# Interface mutations in a minibinder against a bacterial DUF1330 protein

The target is a bacterial DUF1330 domain-containing protein. The site addressed by the 68-residue minibinder is largely helical, with contributions from loops.

Target sequence: MDVVNHLYPTQSRITALLADDSADRVVMLNLLKFRDKAEYPDGRASDLSGREAYNLYGTAMKAIVENNGGRVVFGGDIASTVIGEVGQLWDTCVLVEYPSAAAFATLVVSPEVLEAGVHRAAGLEGQLLLRVAQRDAILS

Starting binder sequence: SFSLNDPDDAAAAVKDFREFLPLYLKNIGKSPDISDEEEAYYFSRLLQLFHGEIVDDEKRLIRVIKNN

Folding the sequences together gives this model.
Amino acid sequence: MDVVNHLYPTQSRITALLADDSADRVVMLNLLKFRDKAEYPDGRASDLSGREAYNLYGTAMKAIVENNGGRVVFGGDIASTVIGEVGQLWDTCVLVEYPSAAAFATLVVSPEVLEAGVHRAAGLEGQLLLRVAQRDAILS
Amino acid sequence: SFSLNDPDDAAAAVKDFREFLPLYLKNIGKSPDISDEEEAYYFSRLLQLFHGEIVDDEKRLIRVIKNN
């Protein structure tokens, strides 16, 4: 299984989320790898680490998500691998719940999120973003 | 890497944008009858979202859309 982090989603994947008519809530699993130092796309000078720059986005995004019917379910730093192997371990795991797939896709295109997103671009080396469906039954 | 100056990248971005825009407008409750200026604004947001490209030259964006 190959793992490749990216910074940006593909348009076809976001379009599929917009087109999804399901009213089911969705959880987005974020596996985040930060830059060592912030690198702003507009060229602004910064002394921030990648993590510190990303946290500016994270603080803004948490408020935006909560104002739009979602919530941060979990956030934590990835300390070690217990089972399995990856070539590059992520720094942080965040689970975010949204009212629907279409609500997520609509929100990430909004001017408010894109404005905060300069800090994300500055701080993030790459990520996985995985859509997770909640189930009533769990493994026993 | 993506560049709006690359004709193949520009063509692909406009094609993707034309598939995306009607769905987005529907989801935010906006009419599909939008001005060239409004269309360029939405295109600039998608360039940032999908490619990290920040473009604030409205006339350039209108020209790129019309030429592709």
């Amino acid at each position: 299984m190959d793992v490749v982090n990216h910074l940006y989603p593909t348009q076809s994947r976001i379009t599929a989320l917009l087109a999804d008519d399901s009213a089911d809530r969705v959880v987005m699993l974020n596996l985040l790898k930060f830059r060592d130092k912030a690198e702003y796309p507009d060229g602004r000078a910064s002394d921030l680490s990648g993590r510190e720059a990303y946290n500016l986005y994270g603080t803004a995004m948490k408020a935006i998500v909560e104002n739009n019917g979602g919530r941060v379910v979990f956030g934590g730093d990835i300390a070690s691998t217990v089972i399995g192997e990856v070539g590059q371990l992520w720094d942080t795991c965040v689970l975010v719940e949204y009212p629907s797939a279409a609500a997520f896709a609509t929100l990430v295109v909004s001017p408010e999120v894109l404005e905060a997103g300069v800090h994300r671009a500055a701080g993030l080396e790459g990520q996985l973003l995985l859509r997770v469906a909640q189930r009533d039954a769990i493994l026993s | 890497s993506f560049s709006l100056n690359d004709p193949d990248d520009a063509a692909a971005a406009v094609k993707d944008f034309r598939e995306f825009l009607p769905l987005y407008l529907k989801n935010i409750g906006k009419s599909p009858d939008i001005s060239d200026e409004e269309e360029a604004y939405y295109f600039s947001r998608l360039l940032q979202l999908f490619h990290g490209e920040i473009v604030d030259d409205e006339k350039r964006l209108i020209r790129v859309i019309k030429n592709n």

Initially, binder helix 1 lies against target residues including Gln11, Leu18 and Val109, while helix 2 reaches target Pro9 to Gln11, Ile14, Val109, Pro111 and Leu114. All structures and mutational effects are inferred from computational prediction rather than measured. Each mutant is made from the running best and replaces it only if predicted to bind better.

## Q48K

With Q48K, predicted binding deteriorates versus the running best. Binder Gln48, in helix 2, rests against target Leu114 and hydrogen-bonds to its backbone. Lysine keeps the bond but loses the packing, and binder Phe20 and Leu46 also lose contacts.

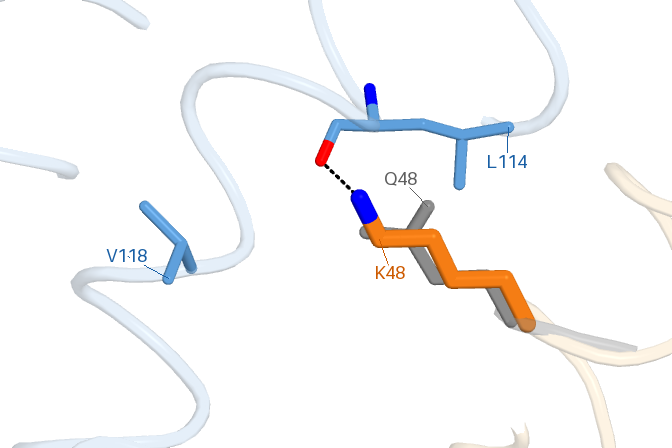
Q48K beside target Leu114 and Val118, with the old side chain gray, the new one orange and target residues blue. Throughout, dashed lines are the polar contacts of just the one model drawn; a bond that most other predictions lack is treated as absent in the text.

## N27A

Relative to the running best, N27A does not appreciably alter the modelled association. Binder Asn27, in helix 1, hydrogen-bonds to the backbone of target Leu18. Alanine still touches Leu18 without that bond, suggesting that it contributes little. Asn27 is retained.

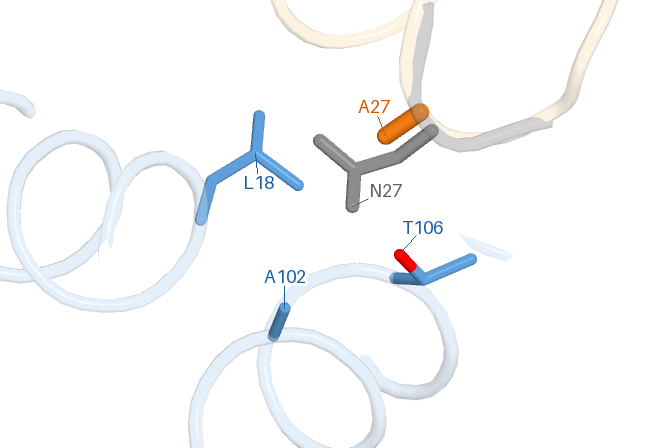
N27A with target Leu18, Ala102 and Thr106.

## R45L

With R45L, predicted binding goes down sharply. Binder Arg45, in helix 2, hydrogen-bonds to the backbone of target Val109 and lies against Pro111 and Leu114. Leucine preserves the packing but cannot make the bond, and binder Phe20 and Leu46 lose contacts.

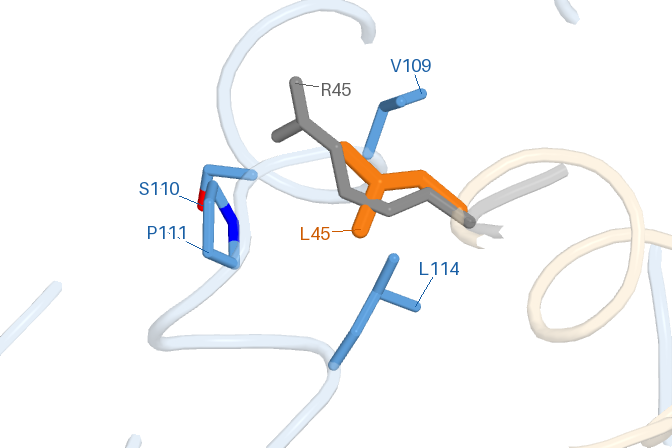
R45L with target Val109, Ser110, Pro111 and Leu114.

## R45F

The prediction for R45F is probably no real difference in affinity. Phenylalanine also lacks the hydrogen bond, but covers target Val109, Pro111 and Leu114, while helix 1 contacts shift. Its broad, flat ring may compensate for the missing guanidinium group. The binder keeps Arg45.

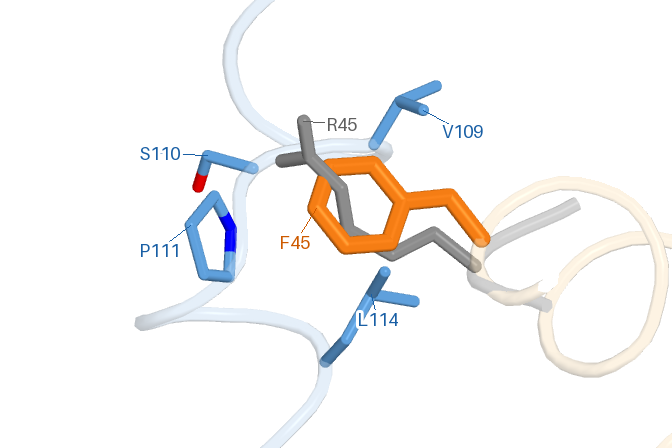
R45F with target Val109, Ser110, Pro111 and Leu114.

## L23F

L23F yields a binder predicted to be looser. In helix 1, binder Leu23 touches target Leu18; phenylalanine also reaches Thr15 and Ala19, while binder Phe20 loses Thr15. The larger side chain may compete with its neighbor for space.

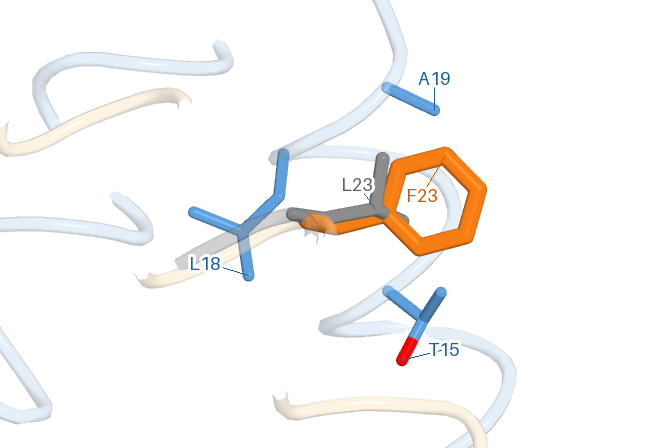
L23F with target Thr15, Leu18 and Ala19.

## R45V

The computed consequence of R45V is greatly weakened binding. Valine touches target Val109 and Leu114 but gives up arginine's hydrogen bond and Pro111 contact. Although binder Tyr41 now meets Pro111, a short, branched side chain appears a poor substitute.

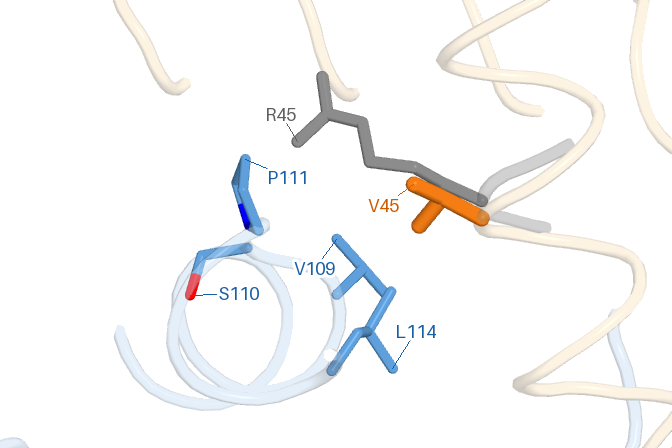
R45V with target Val109, Ser110, Pro111 and Leu114.

## R45I

With R45I, modelled binding deteriorates versus the running best. Of arginine's target partners, isoleucine retains only Leu114, against which binder Gln48 no longer packs. New contacts from binder Asn27, Tyr41 and Leu46 apparently fail to compensate.

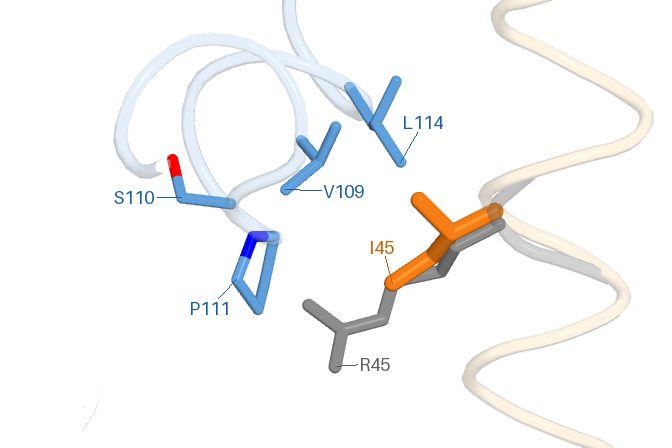
R45I with target Val109, Ser110, Pro111 and Leu114.

## L49F

Relative to the running best, L49F weakens the predicted association. Binder Leu49, in helix 2, meets target Pro9, and phenylalanine adds Ile14, Val108, Val109 and Leu114. Binder Phe20 and Leu46 lose contacts, however, so the ring may fit this hydrophobic patch only at some cost.

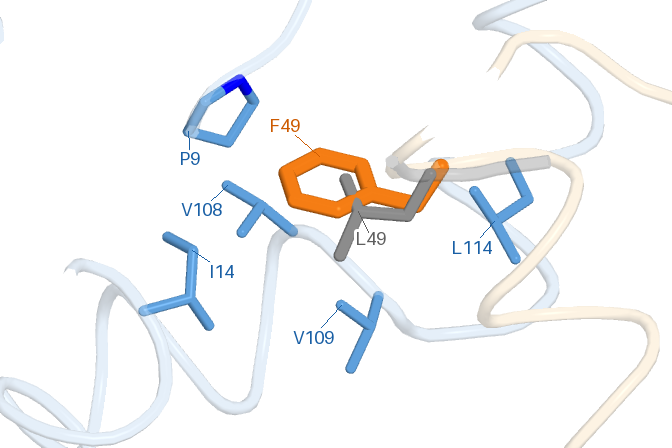
L49F with target Pro9, Ile14, Val108, Val109 and Leu114.

## Q48V

With Q48V, computed binding goes down. Valine only grazes target Tyr8 and Leu114 and cannot reproduce glutamine's hydrogen bond. Together with Q48K, this suggests that the position benefits from both bonding to Leu114 and lying closely against it.

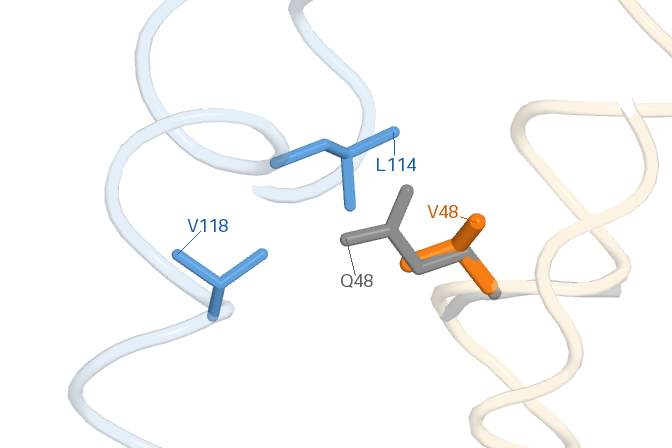
Q48V with target Leu114 and Val118.

## G52F

The prediction for G52F is a probable large loss in affinity. Binder Gly52 sits in a loop, in marginal contact with target Tyr8. The mutant cannot be placed reliably on the target, so its contacts offer no explanation. The loop may need glycine's small size or backbone freedom.

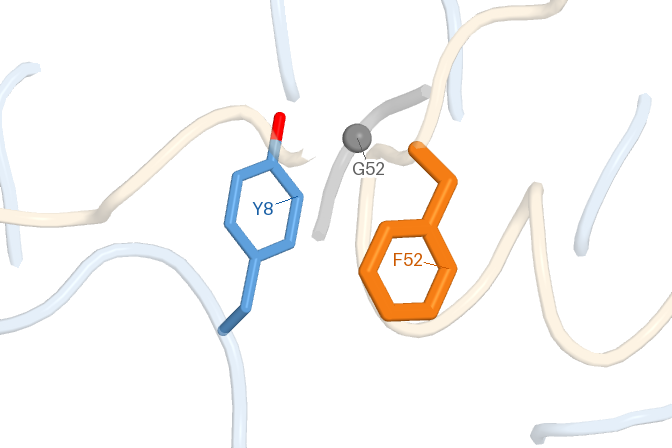
G52F laid onto the earlier design's pose, beside target Tyr8.

## R45K

R45K yields a binder expected to hold the target more loosely. Lysine keeps the positive charge and contacts target Val109, Pro111 and Leu114, but loses the hydrogen bond. Since phenylalanine is tolerated with the same partners, a large planar group may matter more than charge.

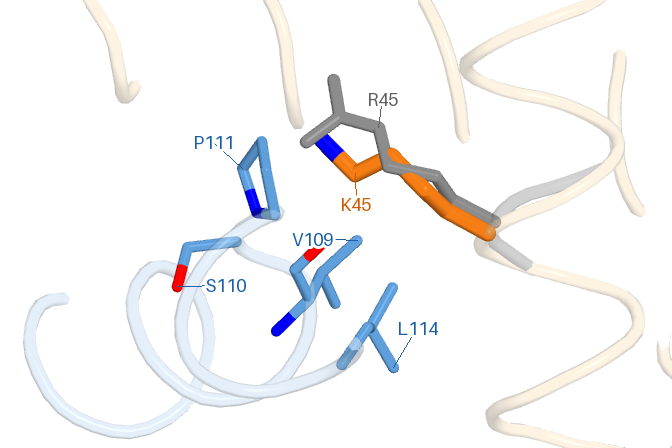
R45K with target Val109, Ser110, Pro111 and Leu114.

## F20W

The predicted consequence of F20W is strengthened binding. Binder Phe20, in helix 1, contacts target Ile14, Thr15, Leu18 and Val109, whereas tryptophan keeps only Val109. Elsewhere, binder Glu19 gains a hydrogen bond to target Gln11 and binder Leu49 reaches target Val108, although binder Leu46 loses its packing against Val109. The benefit may therefore be indirect. F20W is carried forward.

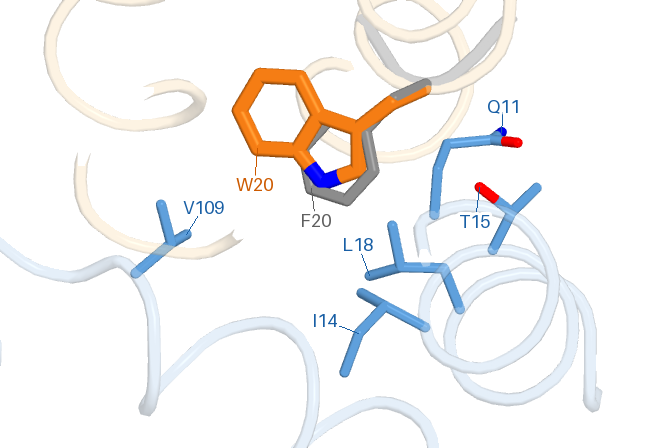
F20W with target Gln11, Ile14, Thr15, Leu18 and Val109.

## L23A

With L23A, predicted binding improves over the running best. Binder Leu23 now touches target Thr15 and Leu18; alanine keeps only Leu18, and binder Asp16 gains a hydrogen bond to target Gln11. Read alongside L23F, this suggests that less bulk lets helix 1 settle more favorably. L23A joins F20W in the running best.

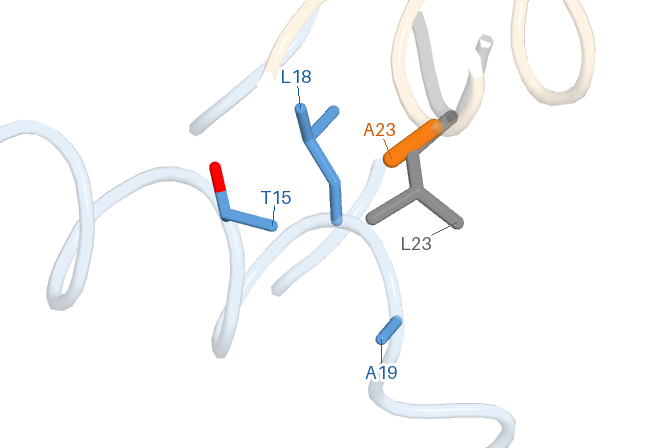
L23A with target Thr15, Leu18 and Ala19.

## F50Y

Relative to the running best, F50Y greatly weakens the modelled association. Like binder Phe50 in helix 2, tyrosine contacts target Pro9, Thr10, Gln11 and Ile14. Binder Trp20 gains target Leu18, but binder Glu19 loses its bond to Gln11. The added hydroxyl may be difficult to accommodate or costly to bury.

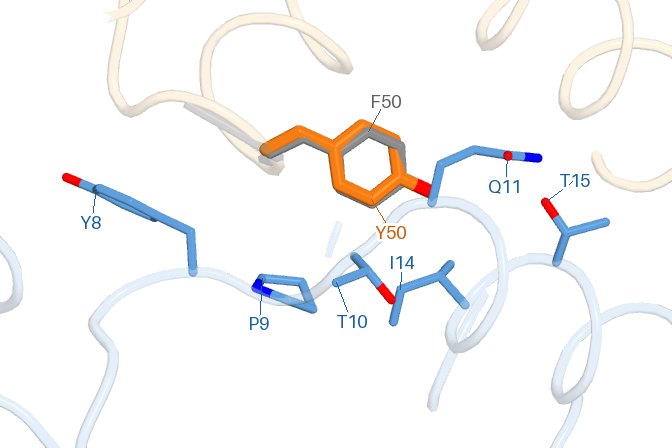
F50Y with target Tyr8, Pro9, Thr10, Gln11, Ile14 and Thr15.

## R45I on the F20W/L23A background

With R45I on this background, predicted binding goes down steeply. Isoleucine touches target Val109 and Leu114 but forfeits the hydrogen bond and Pro111, and binder Leu49 loses target Val108. Branched aliphatic side chains again seem ill suited here.

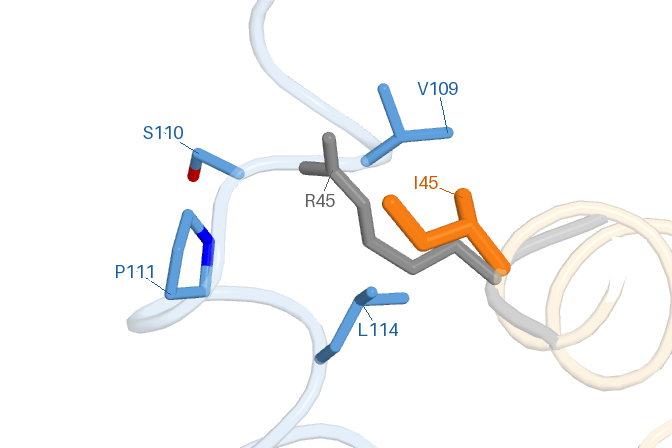
R45I with target Val109, Ser110, Pro111 and Leu114.

## L49F on the F20W/L23A background

The prediction for L49F here is a probable loss in affinity. Binder Leu49 already reaches target Pro9, Val108 and Val109, and phenylalanine adds Ile14 and Leu114 with no losses elsewhere. The contacts do not explain the result, though crowding could account for both L49F mutants.

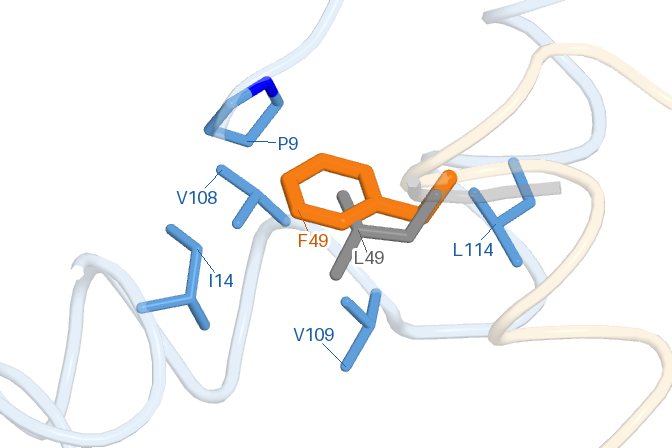
L49F with target Pro9, Ile14, Val108, Val109 and Leu114.

## L46F

L46F yields a binder predicted to be tighter. Binder Leu46, in helix 2, only brushes target Val109, whereas phenylalanine lies against target Gln11. Binder Trp20 also meets Gln11, and aromatic packing around this glutamine plausibly outweighs the loss of its hydrogen bond with binder Asp16. L46F is carried forward.

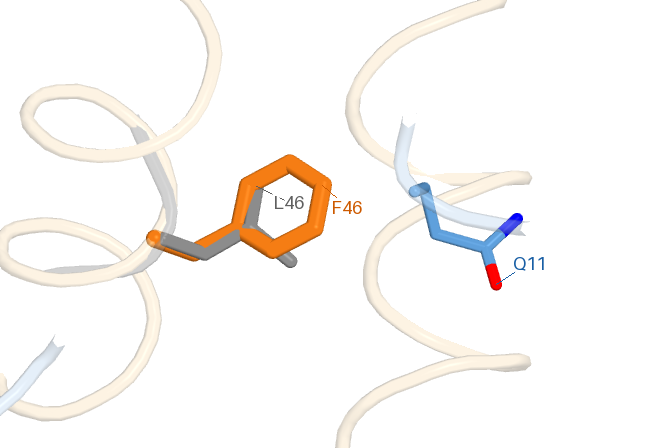
L46F with target Gln11.

## W20E

The computed consequence of W20E is greatly weakened binding. Binder Trp20 contacts target Gln11 and Val109, but the glutamate mutant has no reliable modelled placement to compare. Replacing a large aromatic surface with a charge beside hydrophobic Val109 is a likely cause.

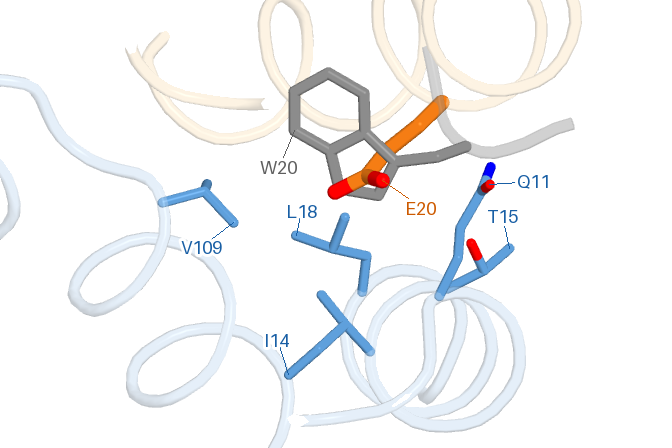
W20E with target Gln11, Ile14, Thr15, Leu18 and Val109.

## The resulting design and the target's preferences

The best design overall combines F20W, L23A and L46F. Its interface is modelled with confidence, and it is predicted to bind far better than the starting design.

Final binder sequence: SFSLNDPDDAAAAVKDFREWLPAYLKNIGKSPDISDEEEAYYFSRFLQLFHGEIVDDEKRLIRVIKNN

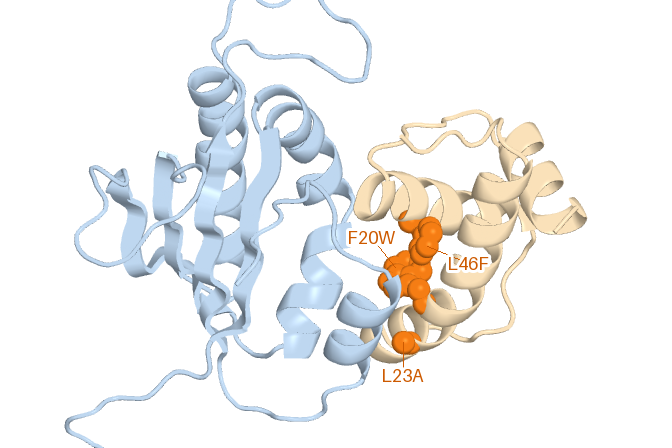
The final complex, with the target pale blue, the binder pale orange and the side chains changed by F20W, L23A and L46F as orange spheres.

The predictions favor aromatic binder residues around target Gln11: tryptophan at position 20, which also reaches Val109, and phenylalanine at 46 and 50, with Glu19 supplying a hydrogen bond. Against target Leu18 they favor a small residue at binder position 23, while the hydrogen bond from Asn27 appears dispensable.

Along target Val109 to Leu114, they favor binder Arg45 and Gln48, which combine packing with hydrogen bonds to the target backbone; phenylalanine is the only tested substitute tolerated at 45. Leucine at 49 and glycine at 52 are best retained. The predictions disfavor branched aliphatic residues or lysine at 45, lysine or valine at 48, glutamate at 20, tyrosine at 50, and phenylalanine at 23, 49 or 52, even where the larger side chain touches more of the target.